# Mutational analysis of an antibody Fv against a Paraburkholderia OB-fold protein

The starting design is an antibody Fv for which modelling finds no reliable placement on its target, an OB-fold nucleic acid binding domain-containing protein from Paraburkholderia. All structures and binding effects described here are computed, not measured.

Target sequence, possibly a single domain: MIVLSSDEVVLRLEHIAREEGRHTFISGRLRVDAEYVGDMGQVYFRVNGVGALRNAVIRAIDEARLNQTMMV

Starting design: VH: QVQLQQPGTDLVKPGASVKLSCKASGYTFTDSFMHWVKQRPGQGLEWIGNIDPRDGFVNQNEKFKNKATLTVDKSSSTAYMHLSSLTSEDSAVYYCAIRLNLALYWGQGTTLTVSS VL: DIVMTQSQKFMSTSVGDRVSVTCKASQNVGDIVAWYQQKPGQSPKALIYSASSRLSGVPDRFTGSGSGTDFTLTISDVQSEDLTEYFCEQDYSAPLTFGGGTKLEIK

Backbone model:
Amino acid sequence: MIVLSSDEVVLRLEHIAREEGRHTFISGRLRVDAEYVGDMGQVYFRVNGVGALRNAVIRAIDEARLNQTMMV
Amino acid sequence: QVQLQQPGTDLVKPGASVKLSCKASGYTFTDSFMHWVKQRPGQGLEWIGNIDPRDGFVNQNEKFKNKATLTVDKSSSTAYMHLSSLTSEDSAVYYCAIRLNLALYWGQGTTLTVSS
Amino acid sequence: DIVMTQSQKFMSTSVGDRVSVTCKASQNVGDIVAWYQQKPGQSPKALIYSASSRLSGVPDRFTGSGSGTDFTLTISDVQSEDLTEYFCEQDYSAPLTFGGGTKLEIK
Repeated sequence: MIVLSSDEVVLRLEHIAREEGRHTFISGRLRVDAEYVGDMGQVYFRVNGVGALRNAVIRAIDEARLNQTMMV
Repeated sequence: QVQLQQPGTDLVKPGASVKLSCKASGYTFTDSFMHWVKQRPGQGLEWIGNIDPRDGFVNQNEKFKNKATLTVDKSSSTAYMHLSSLTSEDSAVYYCAIRLNLALYWGQGTTLTVSS
Repeated sequence: DIVMTQSQKFMSTSVGDRVSVTCKASQNVGDIVAWYQQKPGQSPKALIYSASSRLSGVPDRFTGSGSGTDFTLTISDVQSEDLTEYFCEQDYSAPLTFGGGTKLEIK
């Protein structure tokens, strides 16, 4: 099974949100929501209910993955 | 039509606790985090925290970690905020809010007065 | 914490005027800024999201602009019902923070 990079996860979140209106990614205590706003033609992200730019989402996923690995 | 129903007022004594409610309707309760915001006259707005109604996951402003406890009841589509060890500094209007169209939609607020 | 500063607490204006309310973030928040109107005794009502996009039903005289750290809500052709209080909000990073508010008053 191929493990996607955090950037690839965000790309897939964007793609699904554009097709379905919204999508949620959950990794442990991290919750990322992606929402397509048709008036803007853009996907907006939230990390744990608070807005976040794409790069901040990538970093949040990276941190969640490190925390899960380091907990072992 | 989205509605966030909050009781209008509550009067409590110092040292007591209170549980404020926010009943949601007009949308799927589990689709949006519920935010809580404190407004004191002349002091502006302070974010207390939010809660994911799907499983009760809470993000809380560190300033309020020992003051406020956020919970939800999915069966009644109601969010709660428990405030403990009340002092006069807790006298404020408390709003619940959800993010709609990338902006907050606010309940009507509960005015809490802590007075001896 | 990101500090949102509205340097003018009060602004005097007249019906028909053009007025600009400013908001400065203590760090770059992109365009993840909203503006709210709050009338006395009422809860805030959203006007602008993403710095410049009007919510449905908000009159065209309200325009938002800016990105990064400097944001402006401009009201052209001020109406009597606009003489109330306005707040900015950043939704870029927790904790969510709000400007201190700017109250528009009759000149």

Binder residues are marked HC (heavy chain) or LC (light chain) and numbered sequentially along each chain; unmarked residues belong to the target. Each variant is built on and compared with the reference, the best design up to that point.

## 1. LC D31F and LC Y92L

Under LC D31F and LC Y92L, the interface is predicted to become weaker. The mutations replace a charge in CDR-L1 and a phenol in CDR-L3 with hydrophobic groups. Neither design docks convincingly, so contacts cannot explain the decline, and the starting design remains the reference.

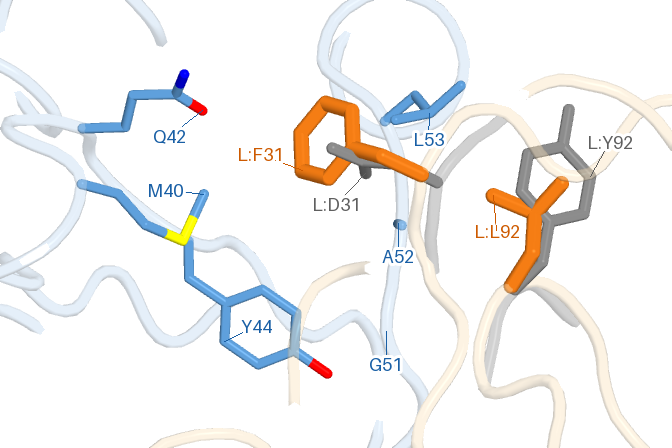
LC D31F and LC Y92L with target M40, Q42, Y44 and G51 to L53, showing old side chains in gray, new ones in orange and target residues in blue. Each close-up shows one of several predicted models, with close polar atoms joined by dashes; the description keeps to bonds found in a majority of the models.

## 2. HC F33N and HC N59E

The variant with HC F33N and HC N59E is predicted to bind less avidly than the reference. CDR-H1 exchanges an aromatic ring for a small amide, and CDR-H2 gains a negative charge. The binding mode is still unresolved, and neither mutation is kept.

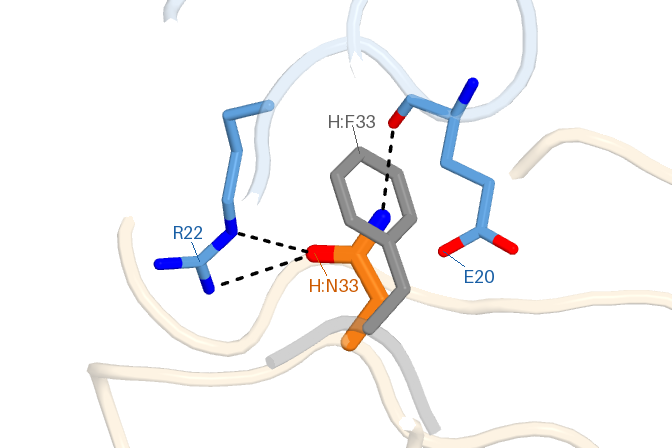
HC F33N with target E20 and R22, the old binder superposed on the new pose.

## 3. HC N50R and LC Y49W

Together, HC N50R and LC Y49W are predicted to reduce affinity. Both enlarge a side chain, in CDR-H2 and the LC framework respectively. Without a dependable pose, the loss has no structural explanation, and the reference stands.

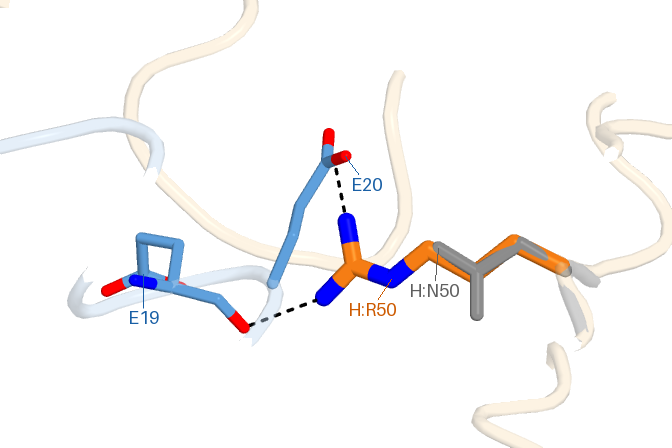
HC N50R with target E19 and E20, the old binder superposed on the new pose.

## 4. LC S53T and LC Y92S

Carrying LC S53T and LC Y92S, the binder is greatly improved in predicted binding, and a defined pose emerges. LC T53, in CDR-L2, rests against the helical residue M40, while LC S92 grazes the target loop at G51, A52 and L53.

Threonine adds a methyl group suited to methionine, and serine may let CDR-L3 approach the loop more closely than a bulky residue allows. Their contributions cannot be separated. This variant becomes the reference.

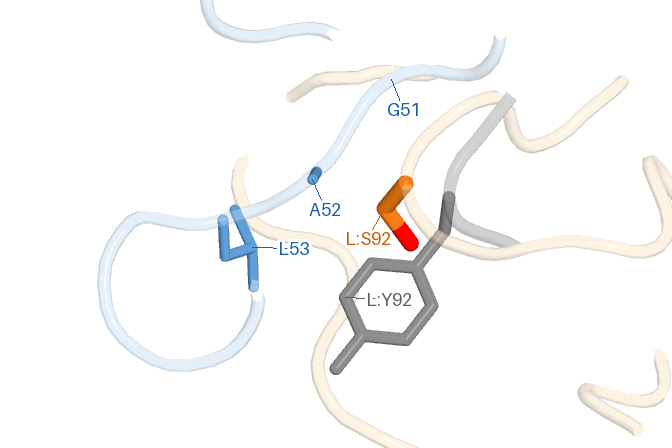
LC Y92S with target G51, A52 and L53.

## 5. HC R99W and LC I32F

With HC R99W and LC I32F, the modelled interface becomes far weaker. In the reference, HC R99 of CDR-H3 lightly contacts R46, and LC I32 of CDR-L1 lies against L53, a natural pairing of aliphatic groups. The variant has no reliable placement, perhaps because one or both rigid rings cannot be accommodated. Both mutations are discarded.

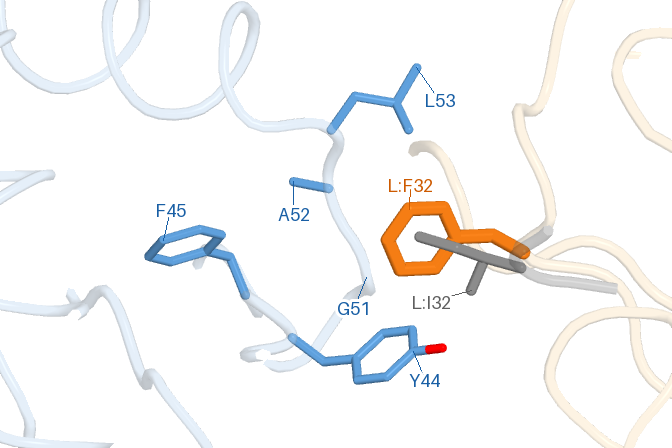
LC I32F with target Y44, F45 and G51 to L53.

## 6. HC F33H and LC D31Y

The variant combining HC F33H and LC D31Y is expected to bind much less avidly than the reference. HC F33 covers R31, N48 and G49; histidine retains the N48 and G49 contacts and hydrogen-bonds to the N48 backbone, but leaves R31. LC Y31 reaches M40 and Q42, where the aspartate had no persistent partner.

Elsewhere, the salt bridge from HC D55 to R31 disappears, as does the contact of LC Y49 with M40. These losses plausibly outweigh the gains, and the reference is retained.

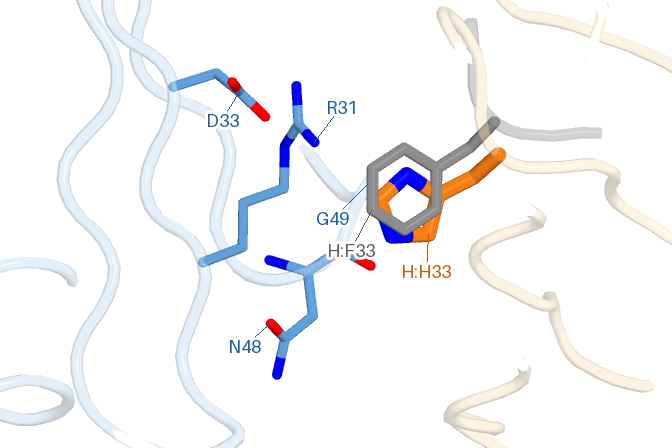
HC F33H with target R31, D33, N48 and G49.

## 7. HC D31Q and LC L96V

The pair HC D31Q and LC L96V is predicted to be strongly affinity-reducing. Local contacts change little: HC 31, in CDR-H1, still brushes R22, and LC 96, in CDR-L3, still meets V50. However, the pose shifts and LC Y49 parts from M40. Removing a negative charge near R22 may contribute, although these contacts do not account for so large an effect. The variant is set aside.

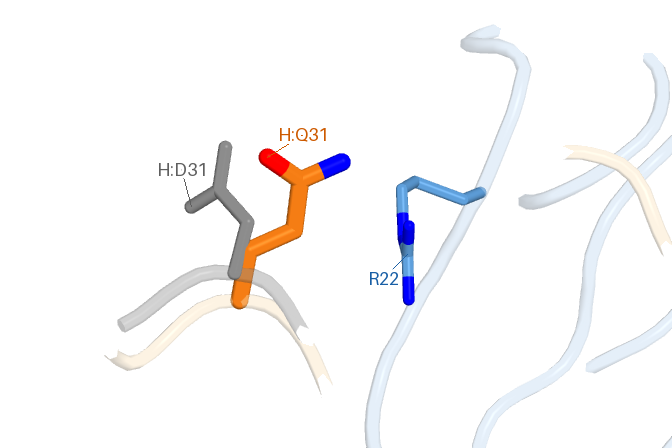
HC D31Q with target R22.

## 8. HC N101D and LC S50G

With HC N101D and LC S50G, the binder shows improved predicted binding. HC N101, in CDR-H3, has no stable contact, whereas the new aspartate lies near the like-charged D39. In CDR-L2, glycine reduces the packing of LC 50 against M40 to a marginal touch.

Neither change looks favorable, so the contacts leave the gain unexplained, though glycine may allow a useful backbone adjustment. Both mutations enter the reference.

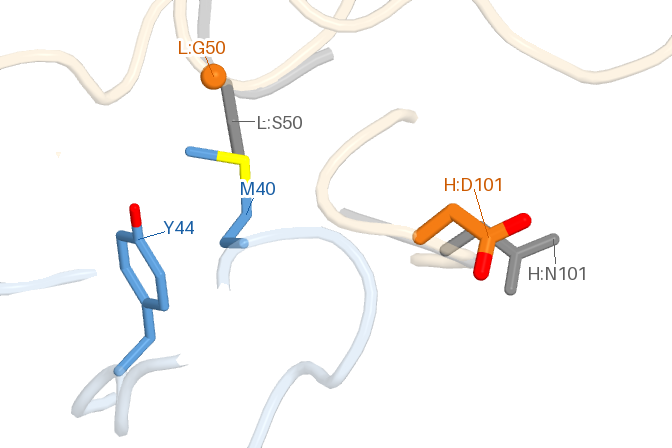
HC N101D and LC S50G with target M40 and Y44.

## 9. HC D52N and LC S93D

Under HC D52N and LC S93D, the interface is expected to weaken sharply, and the pose becomes uncertain. In the reference, HC D52 of CDR-H2 forms a salt bridge with R31, which a neutral asparagine cannot reproduce. LC S93 of CDR-L3 shares a main-chain hydrogen bond with G51, and a carboxylate may be poorly tolerated so close to that loop. Either mutation could be responsible; neither is kept.

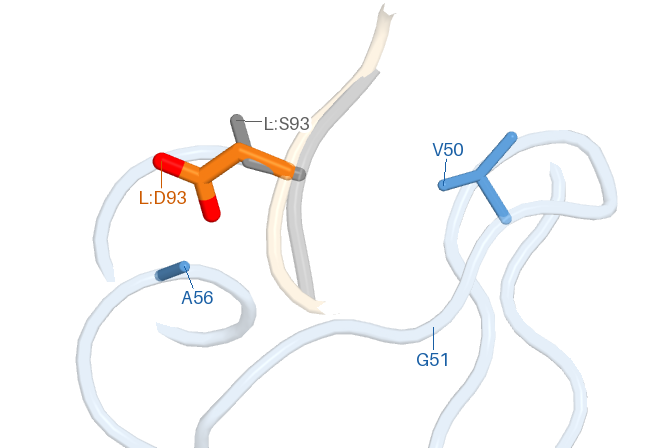
LC S93D with target V50, G51 and A56, the variant superposed on the earlier design's pose.

## 10. HC R99N and LC S92L

The HC R99N and LC S92L variant is predicted to bind far less avidly than the reference. Glancing contacts become firmer, HC N99 with R46 and LC L92 with A52 and L53. Yet HC W47 loses its packing against V50, LC Y49 its hydrogen bond to D39, and LC S93 its main-chain bond to G51.

Leucine may hold CDR-L3 away from the target loop, consistent with the poor showing of designs bearing tyrosine or leucine here, although no variant isolates this position. The reference is unchanged.

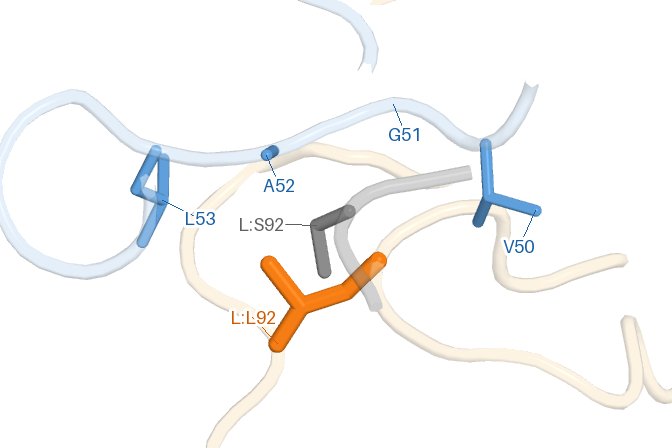
LC S92L with target V50, G51, A52 and L53.

## 11. HC V58I and HC L102Q

HC V58I with HC L102Q is computed to lower affinity. HC 58, in CDR-H2, makes no lasting contact in either form. In CDR-H3, glutamine preserves the leucine's packing against the strand residues V37 and Y44 and adds a hydrogen bond to R46, while HC R99 now lies close to the like-charged R46. That repulsion, or the cost of placing an amide on a hydrophobic patch, may exceed the bond's value. Neither mutation is adopted.

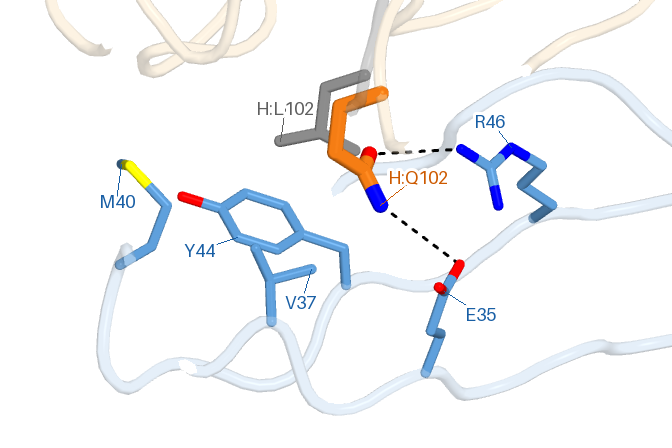
HC L102Q with target E35, V37, M40, Y44 and R46.

## 12. LC Y49H and LC L96V

Bearing LC Y49H and LC L96V, the binder is predicted to improve on the reference. At framework position LC 49, histidine keeps the hydrogen bond to D39 and lies against that residue instead of M40. LC V96 maintains contact with V50, and HC D101 gains packing against V37.

A compact imidazole may suit the acidic D39 better than a phenol does. LC L96V also appears in the much poorer variant 7, so its effect evidently depends on context or is outweighed by its partner mutation. Both mutations are carried forward.

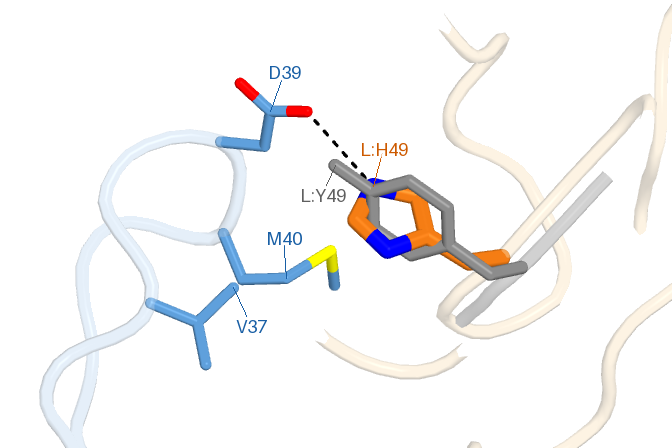
LC Y49H with target V37, D39 and M40.

## 13. HC D55E and LC I32T

With HC D55E and LC I32T, the predicted interface becomes much weaker. The pose shifts: HC 55 exchanges its R31 salt bridge for a hydrogen bond to H15, and LC 32 leaves Y44 and L53 for a glancing contact with D62. Also lost are the bonds from HC D31 to R22 and HC N50 to N48, and the packing of HC F57 against R31.

Both mutations look modest, suggesting that acid length at HC 55, hydrophobicity at LC 32, or both help set the pose. The reference stands.

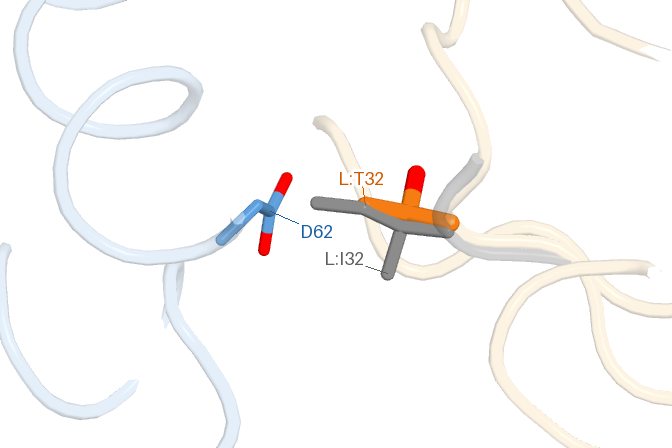
LC I32T with target D62, the old binder superposed on the new pose.

## 14. HC D31E and HC N59L

The variant with HC D31E and HC N59L is expected to bind about as well as the reference. HC 31 gives up a backbone hydrogen bond to R22 but keeps its charge and a slight contact. HC 59 loses its hydrogen bond to the N48 backbone and only skims V47, N48 and V50. These bonds therefore appear dispensable, but with no gain the reference is kept.

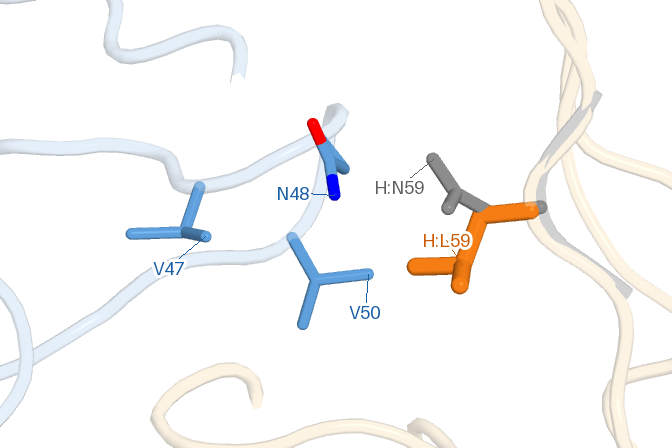
HC N59L with target V47, N48 and V50.

## 15. HC D55L and HC F57G

The pairing of HC D55L and HC F57G is predicted to reduce affinity severely. It strips CDR-H2 of the carboxylate with which HC D55 engages R31 and of the ring that lies across R29, R31 and N48. No credible pose remains, consistent with R31 being an anchor, and the variant is not retained.

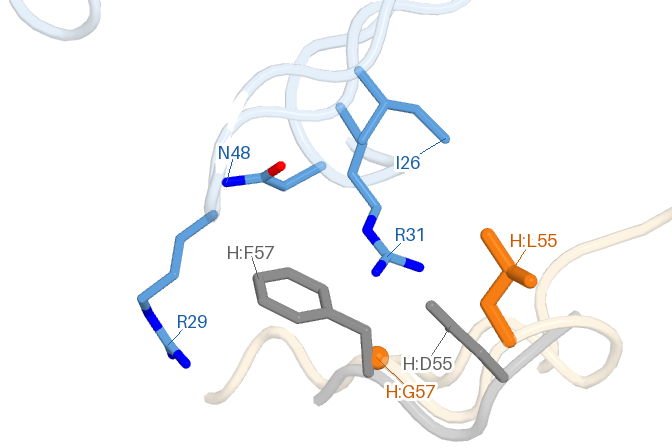
HC F57G and HC D55L with target I26, R29, R31 and N48, the variant superposed on the earlier design's pose.

## The resulting design and the target's preferences

The best design is variant 12, which carries HC N101D and LC Y49H, S50G, S53T, Y92S and L96V. It has a confidently modelled interface and is predicted to bind far better than the starting design.

Final design: VH: QVQLQQPGTDLVKPGASVKLSCKASGYTFTDSFMHWVKQRPGQGLEWIGNIDPRDGFVNQNEKFKNKATLTVDKSSSTAYMHLSSLTSEDSAVYYCAIRLDLALYWGQGTTLTVSS VL: DIVMTQSQKFMSTSVGDRVSVTCKASQNVGDIVAWYQQKPGQSPKALIHGASTRLSGVPDRFTGSGSGTDFTLTISDVQSEDLTEYFCEQDSSAPVTFGGGTKLEIK

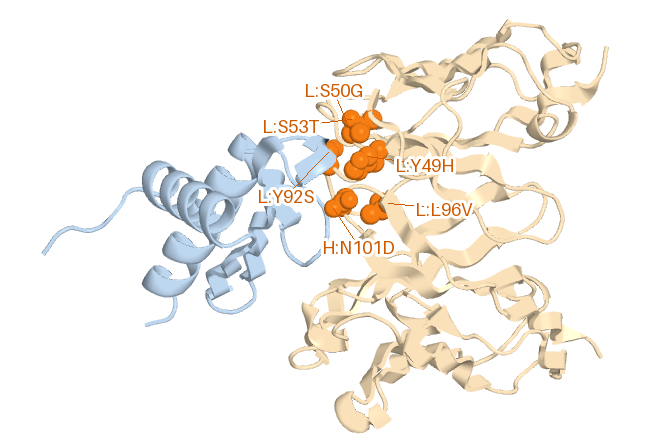
The final complex, with the target in pale blue, the binder in pale orange and side chains that differ from the start as orange spheres.

Because mutations are tested in pairs, preferences at single positions remain inferences. Around R31, the predictions favor aspartates at HC 52 and HC 55, with phenylalanines at HC 57 and HC 33 covering R31 and the adjoining loop. HC R54 adds a salt bridge to D33.

Along the loop from N48 to L53, they favor backbone hydrogen bonds from HC N50, LC D91 and LC S93, a small residue at LC 92, and nonpolar contact with V50 from HC W47, LC A94 and LC V96. The surface formed by M40, Y44 and L53 suits aliphatic side chains at HC 102 and LC 32. Beside D39 and M40, the favored arrangement is compact: histidine at LC 49, glycine at LC 50 and threonine at LC 53. HC 31 and HC 59 allow some variation, and HC D101 is tolerated despite the nearby E35 and D39.

The predictions weigh against neutralizing or lengthening the acids facing R31, adding bulk beside the G51 loop, and placing polar groups on the hydrophobic surface. Above all, they disfavor gaining a local contact at the expense of the interactions that hold the pose.